# Fitting a nanobody to the GIY-YIG domain of UvrC

The target is the GIY-YIG domain of UvrABC system protein C, a DNA repair protein, from Prochlorococcus marinus.

Target sequence: NDPGCYLMKDGEDRLLYVGKSKKLRNRVRSYFRSGNELSPRISLMVRQVADIELIVTDNESEALTLESNLIKSHQPYFNV

Starting nanobody: EVQLVESGGGLVQAGGSLRLSCVASGITFELANVAWYRQPPGNERDWVATILRREIIYADSVKGRFTVSRDNAKNTLYLQMNSLEPEDTATYYCWDRTNEIWGQGTLVTVSS

The predicted pose of the binder on its target:
């Protein structure tokens, strides 16, 4: 349960959203847990997810840098 | 039309095992966001696991005891339940999150 980034992808392998976490598996699980309070926008994103890629980093600083680079290079639809 | 049909439920002793199936028509499990849920008697439906193309994500309460697998040739999703406890007693549903389609459910009763 490591720090890093999670890449939310649809059924066509299109990148929908990039996020980072200190504990990747816990963060990813929270999107699916009963009783979660997701915003309407994030809830719509989760309905489209068909695949999640995890990229483990050595620490939080690397996760933050990776997240920023992925957002800049891919401009995922659900990242503002 | 999209249909999901669960089967394999029944009565089992605590500590035992049971394998559930969810057969789909009208969707392809490989490309879908599908989940197992369960509804204990008198309670709300509770998330069990989500099955994605390369990741399977389990609720903490079942991690290490339940295993999901997929048979693409039969368009079937399986839930292998081991080390069953009385609190696992519930009607188990498969759910296509993308299309918001539920199956009819299959009852699992775990006796002490």
């Amino acid at each position: 349960n490591d720090p890093g980034c999670y890449l939310m992808k649809d059924g066509e392998d299109r990148l929908l959203y990039v996020g980072k976490s200190k504990k990747l598996r816990n963060r990813v699980r929270s999107y699916f847990r009963s009783g979660n309070e997701l915003s309407p926008r994030i809830s719509l994103m989760v309905r489209q997810v068909a695949d999640i890629e995890l990229i483990v980093t050595d620490n939080e600083s690397e996760a933050l840098t990776l997240e920023s680079n992925l957002i800049k290079s891919h401009q995922p639809y659900f990242n503002v | 039309e999209v249909q999901l049909v669960e089967s394999g439920g029944g009565l089992v002793q605590a500590g035992g095992s049971l394998r559930l199936s969810c057969v789909a028509s009208g969707i392809t499990f490989e490309l879908a966001n599908v989940a197992w849920y369960r509804q204990p008697p008198g309670n709300e439906r509770d998330w069990v696991a989500t099955i994605l193309r390369r990741e399977i994500i389990y609720a903490d309460s079942v991690k290490g005891r339940f295993t999901v697998s997929r048979d693409n040739a039969k368009n079937t999703l399986y839930l292998q339940m081991n080390s069953l406890e009385p609190e696992d007693t519930a009607t188990y549903y498969c759910w296509d999150r993308t299309n918001e389609i539920w199956g009819q459910g299959t009852l699992v009763t775990v006796s002490s």

The nanobody's CDR2 lies against target strand residues A50 to I52 and a helix carrying R25, V28, R29 and F32. CDR1 and CDR3 meet the target around V46 and R47, while the framework reaches target R29 and F32 to S34. Numbering is sequential along each chain, not by an antibody scheme.

All structures and binding changes here are computed, and none has been checked by measurement. Each variant makes swaps in the template, the best nanobody so far, and replaces it only after a predicted gain.

## CDR2 and its neighbours

What does L52→G do to a leucine resting against target V49, A50, D51 and I52?

Prediction: A large loss in modelled binding, with no reliable placement of the nanobody. Glycine probably leaves a hole and makes the loop more flexible.

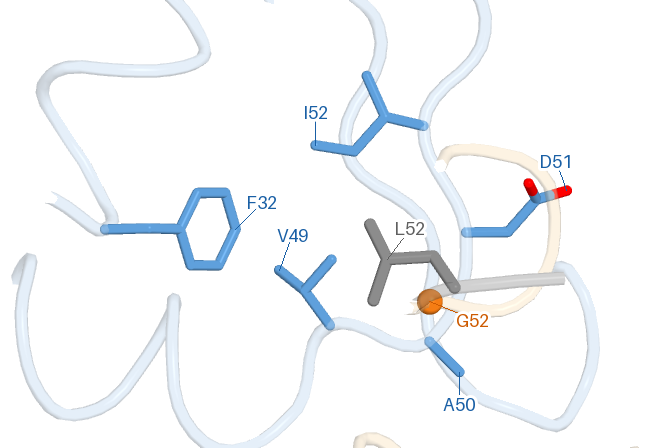
L52→G near target V49 to I52, with the old side chain gray, the new residue orange and the target blue. Throughout, dashed lines are the polar contacts of just the one model drawn; some don't hold up in repeat predictions, and the text doesn't count them.

Binder R54 forms a salt bridge and a backbone hydrogen bond with target D51, close to target K9. How does R54→S fare?

Prediction: Predicted binding is essentially unchanged. Serine hydrogen-bonds to D51, and relief from K9's positive charge may offset the lost salt bridge.

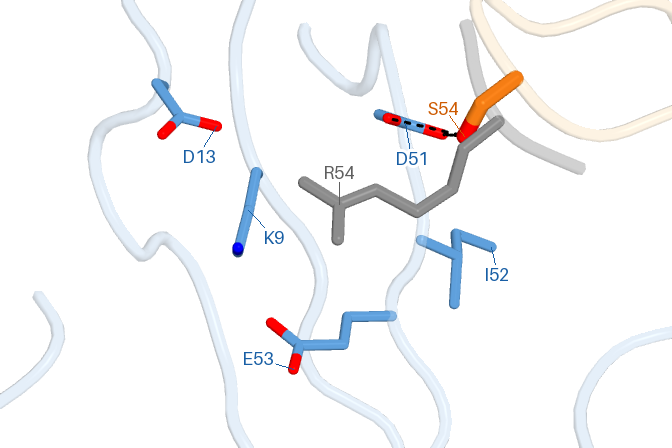
R54→S beside target K9 and D51.

What about I57→T, where isoleucine leans on target V28, R29 and F32?

Prediction: The modelled interface deteriorates sharply, leaving no dependable pose. Threonine is probably too small and polar for this largely nonpolar patch.

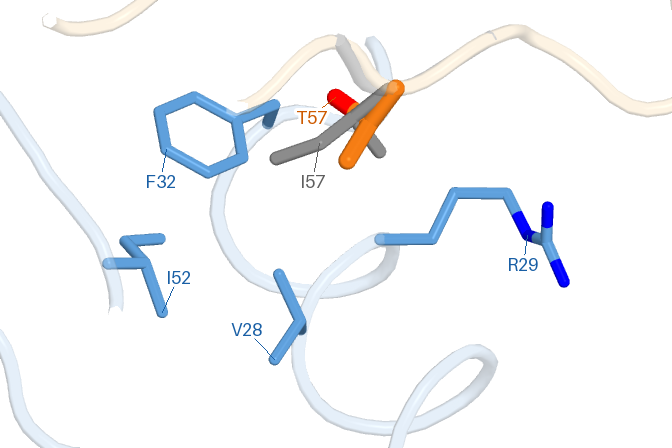
I57→T facing target V28, R29 and F32.

Binder N33, in CDR1, hydrogen-bonds to the backbone of target V46 and V49, and binder R53 pairs with target D13 and D51. What follows from N33→I/R53→V?

Prediction: The pair is predicted to be tolerated. Those polar links go, but both new residues touch target A50. Binder R97 gains hydrogen bonds to the backbone of target V46, R47 and V49, which may compensate.

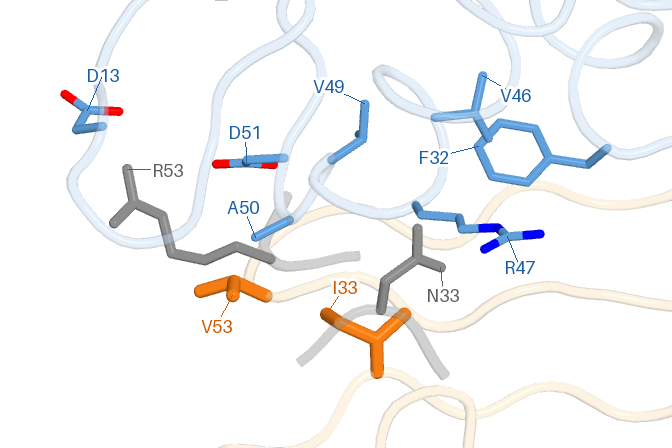
N33→I/R53→V with target D13, V46, V49, A50 and D51.

How does L52→F, putting a ring where leucine meets the target strand, turn out?

Prediction: Predicted affinity is far lower, and the binding position becomes uncertain. The ring may be too bulky or rigid for this space.

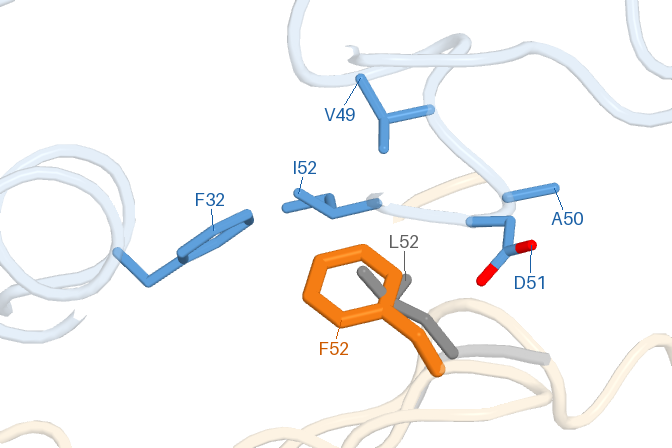
L52→F near target F32 and V49 to I52.

## From CDR3 across to the strand

Binder T98 hydrogen-bonds to target R47 through both backbone and side chain. What does T98→A bring?

Prediction: A predicted gain, and this becomes the template. Alanine keeps the backbone bond, while binder A32 gains contact with target A50 and binder R53 loses its salt bridge to target D13. The hydroxyl seems dispensable, though the contacts do not clearly explain the gain.

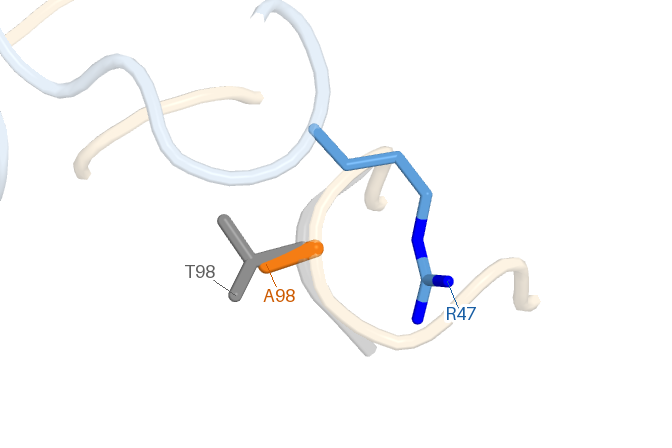
T98→A beside target R47.

Leucine and asparagine are similar in size. What happens to the contact with target V49 to I52 after L52→N?

Prediction: Predicted binding is greatly reduced, and no convincing pose emerges. Burying an amide without hydrogen-bond partners is costly, a likely problem here.

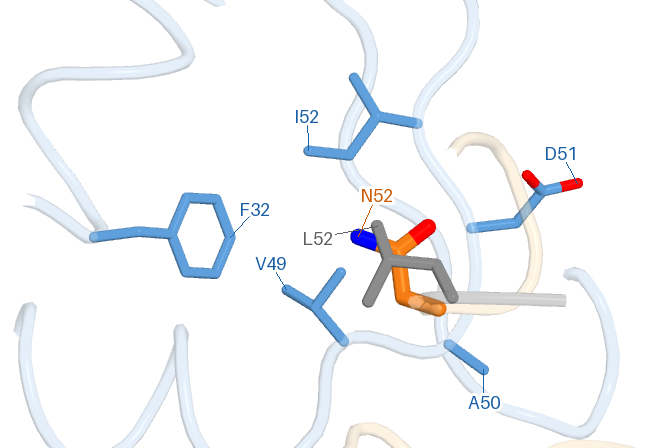
L52→N against target V49 to I52.

What if L52→I/I57→F reshapes the contacts with the target's strand and helix together?

Prediction: Predicted affinity stays about level. Both positions keep their partners, with I52 of the binder adding target F32 and F57 adding target R25, while binder R53 loses its backbone bond to target A50. Staying hydrophobic probably helps both fit.

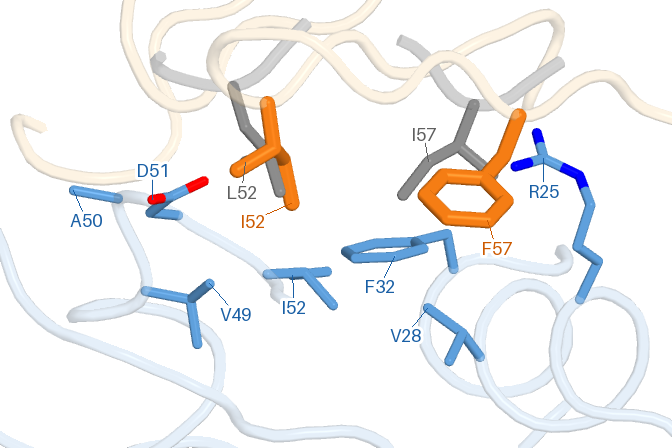
L52→I/I57→F among target R25, V28, F32 and I52.

In CDR3, R97 lies along target V46 and R47. How does R97→F do?

Prediction: The swap is predicted to be damaging. The ring touches target F32 and V46 but leaves R47, and binder D46 and W47 lose their hydrogen bonds to target S34. The nanobody may shift at the framework's expense.

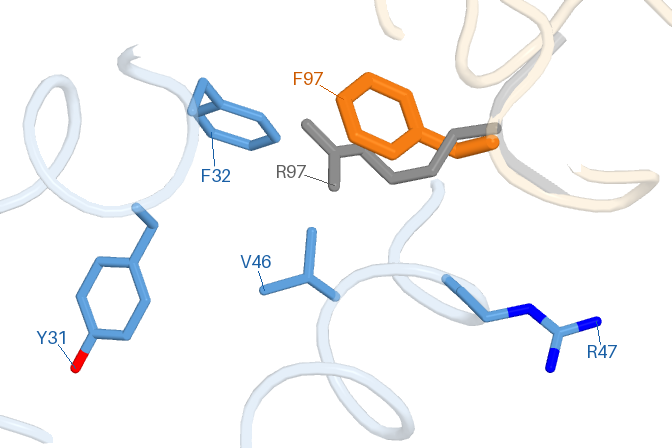
R97→F near target F32, V46 and R47.

## CDR1 and CDR2 along the strand and helix

What comes of N33→L, replacing the amide that bonds to the backbone of target V46 and V49?

Prediction: A large predicted loss, without a trustworthy pose. Leucine's side chain cannot make those bonds. Neither can the isoleucine tolerated earlier, but its different shape or accompanying swap may have allowed compensation.

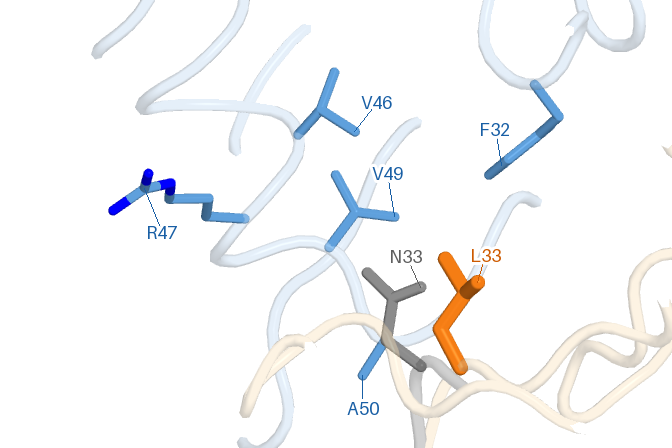
N33→L beside target V46 and V49.

Binder L52 covers the target strand, and R54 pairs with its D51. What is the effect of L52→A/R54→G?

Prediction: Modelled binding falls steeply, and the nanobody cannot be placed reliably. Lost packing and a looser loop are plausible causes, but the swaps cannot be judged separately.

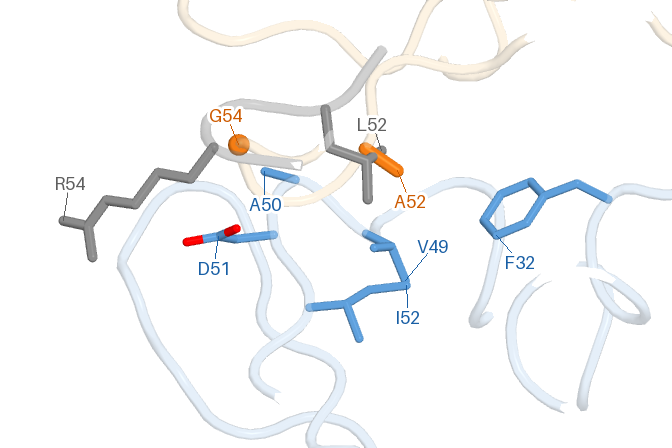
L52→A/R54→G along target V49 to I52.

And R54→S/I57→L, which alters the salt bridge to target D51 and the contact with target V28, R29 and F32?

Prediction: Predicted binding is improved, and both swaps join the template. Serine bonds to D51 through backbone and side chain, and leucine keeps the same helix partners. Since R54→S alone was neutral in an earlier template, leucine's shape, or the combination, probably supplies the gain.

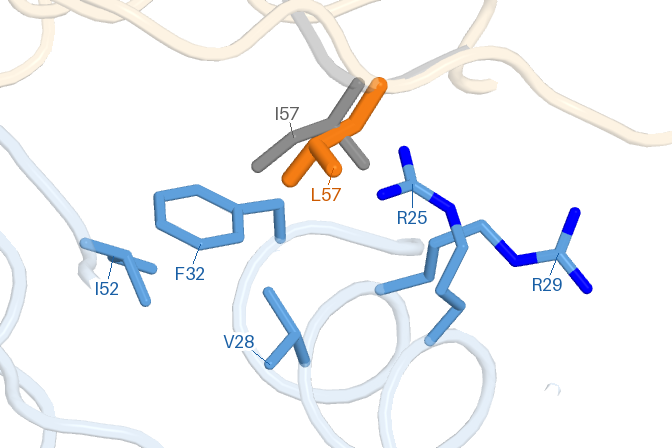
I57→L facing target V28, R29 and F32.

Binder I56 has no steady contact with the target. Does I56→S matter?

Prediction: The modelled interface fares about the same, so I56 stays. Serine only grazes target R25, suggesting that this side chain contributes little.

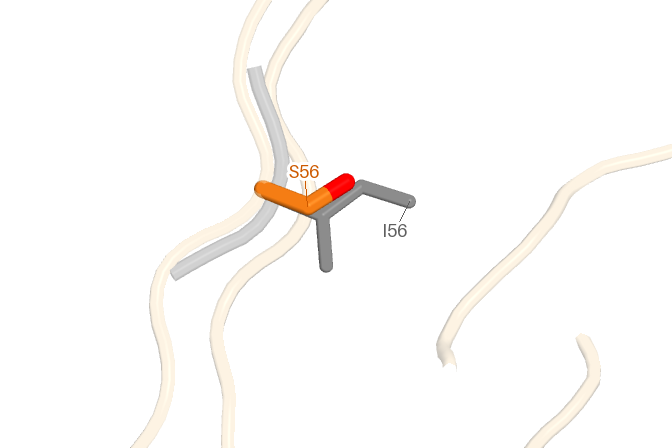
A close-up of I56→S.

What does N33→S do, with a shorter polar group facing the backbone of target V46 and V49?

Prediction: Predicted affinity is much lower. Serine bonds to V49 but not V46, and binder L52 loses touch with target V49. Serine is probably too short to bridge both sites.

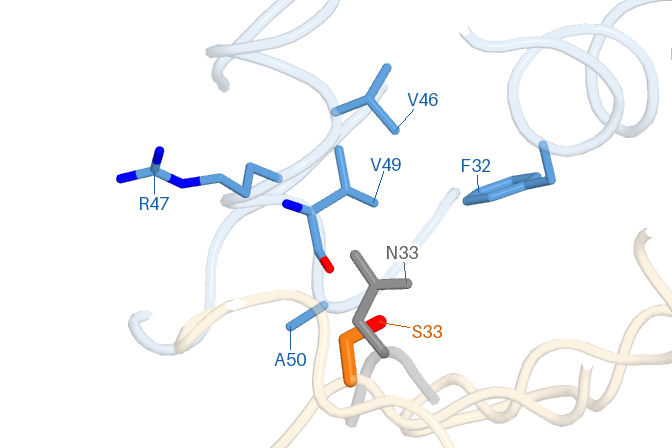
N33→S near target V46 and V49.

## The CDR2 turn

Binder L52 now touches target V49, A50 and I52, while binder R53 bonds to the backbone of target G11 and A50. How does L52→V/R53→Y fare?

Prediction: The pair is predicted to be severely damaging, with no settled pose. Valine may underfill the space, and tyrosine may not reproduce arginine's contacts. Either or both could be responsible.

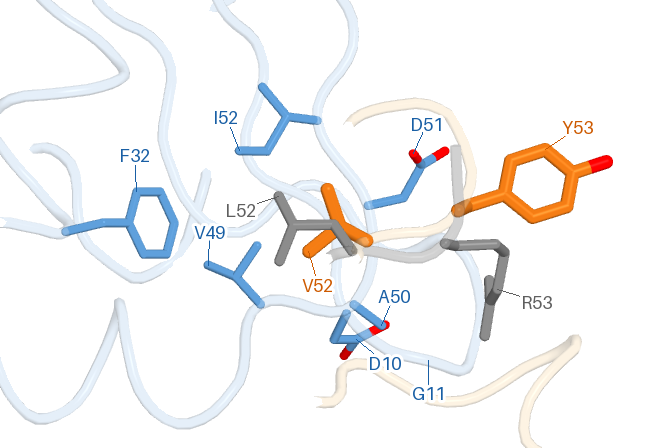
L52→V/R53→Y with target G11 and V49 to I52.

Binder T50 rests on target F32, and binder S54 bonds to target D51. Where does T50→S/S54→P lead?

Prediction: To a large predicted loss and an uncertain placement. Proline lacks serine's hydroxyl and backbone NH, so it probably breaks the D51 bonds, though losing threonine's methyl group could also contribute.

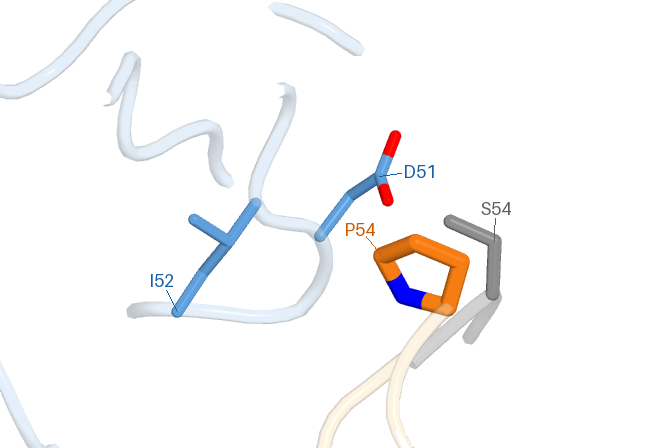
S54→P beside target D51 and I52.

R53→K keeps the charge of an arginine that touches target G11, A50 and D51. What is the result?

Prediction: Predicted binding is reduced. Lysine retains the backbone bond to A50 and the D51 contact, but loses G11 and the packing against A50. Arginine's broader tip probably offers more than charge.

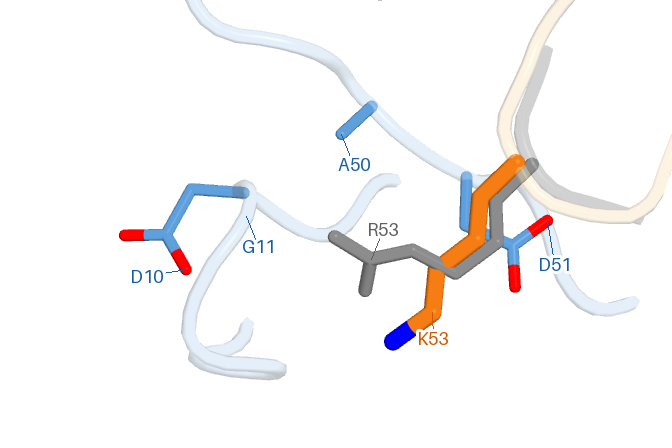
R53→K near target G11, A50 and D51.

## CDR1 and the target backbone

How does N33→H, a polar ring in place of the amide bonded to target V46 and V49, compare?

Prediction: The modelled interface deteriorates greatly. Only the V49 bond remains, and binder S54 loses its backbone bond to target D51. The ring's geometry probably suits this site poorly.

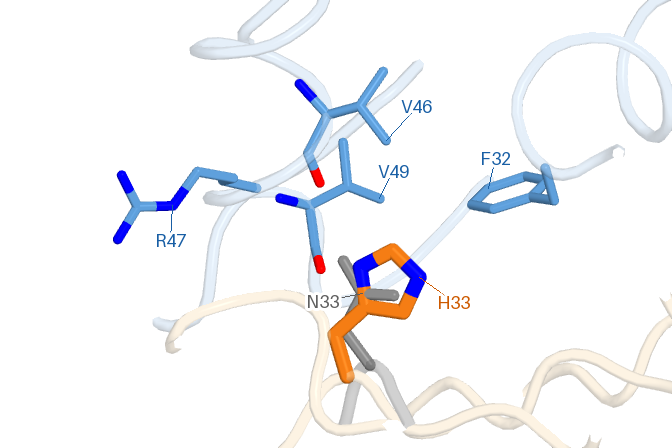
N33→H beside target V46 and V49.

Binder A32 only brushes target A50. What does A32→T change?

Prediction: Predicted affinity is higher, and the swap is kept. Threonine sits against A50 and hydrogen-bonds to its backbone, which likely outweighs the contact lost between binder L52 and target V49.

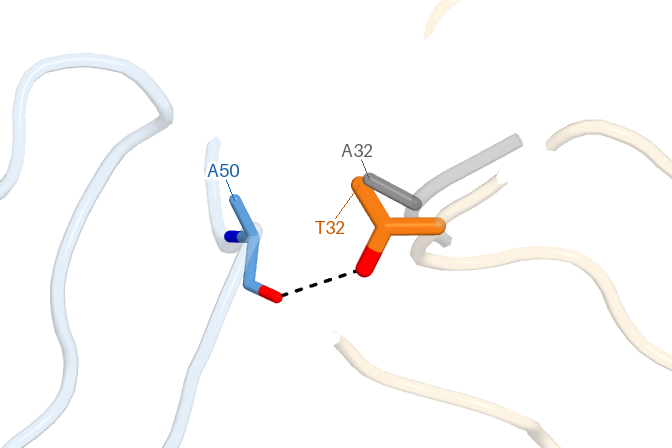
A32→T next to target A50.

## The whole interface

The best design carries A32→T/R54→S/I57→L/T98→A. Its interface is modelled with confidence, and its predicted binding is far better than the starting nanobody's.

Final nanobody: EVQLVESGGGLVQAGGSLRLSCVASGITFELTNVAWYRQPPGNERDWVATILRSEILYADSVKGRFTVSRDNAKNTLYLQMNSLEPEDTATYYCWDRANEIWGQGTLVTVSS

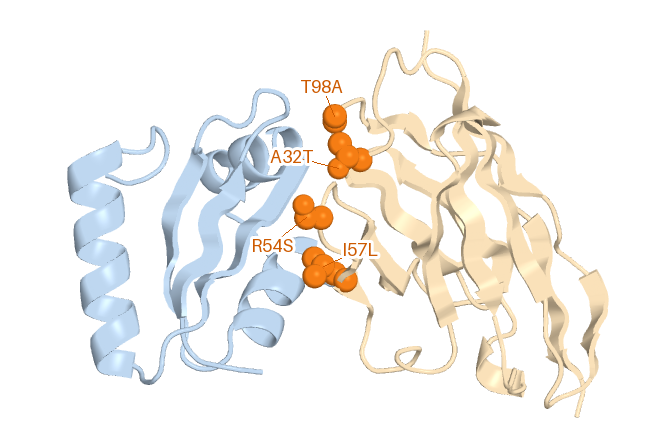
The final complex, with the target pale blue, the binder pale orange and the changed side chains as orange spheres.

The predictions favor a hydrophobic centre, with leucine at binder position 52 against target I52 and leucine at 57 against target V28, R29 and F32. Isoleucine at 52 with phenylalanine at 57 is tolerated.

Around that centre, they favor side chains that hydrogen-bond to the target's backbone: threonine at 32 for A50, asparagine at 33 for V46 and V49, and arginine at 53 for G11. Serine suffices at 54 for target D51, and arginine at 97 with alanine at 98 suits target R47. The framework contacts from binder D46, W47 and D60 appear in both the starting and final designs, though no swap tests them.

The predictions argue against tiny, polar or aromatic residues at 52, threonine at 57, leucine, serine or histidine at 33, lysine at 53 and phenylalanine at 97. Glycine and proline at 54 also deserve caution, although each appears only alongside another swap.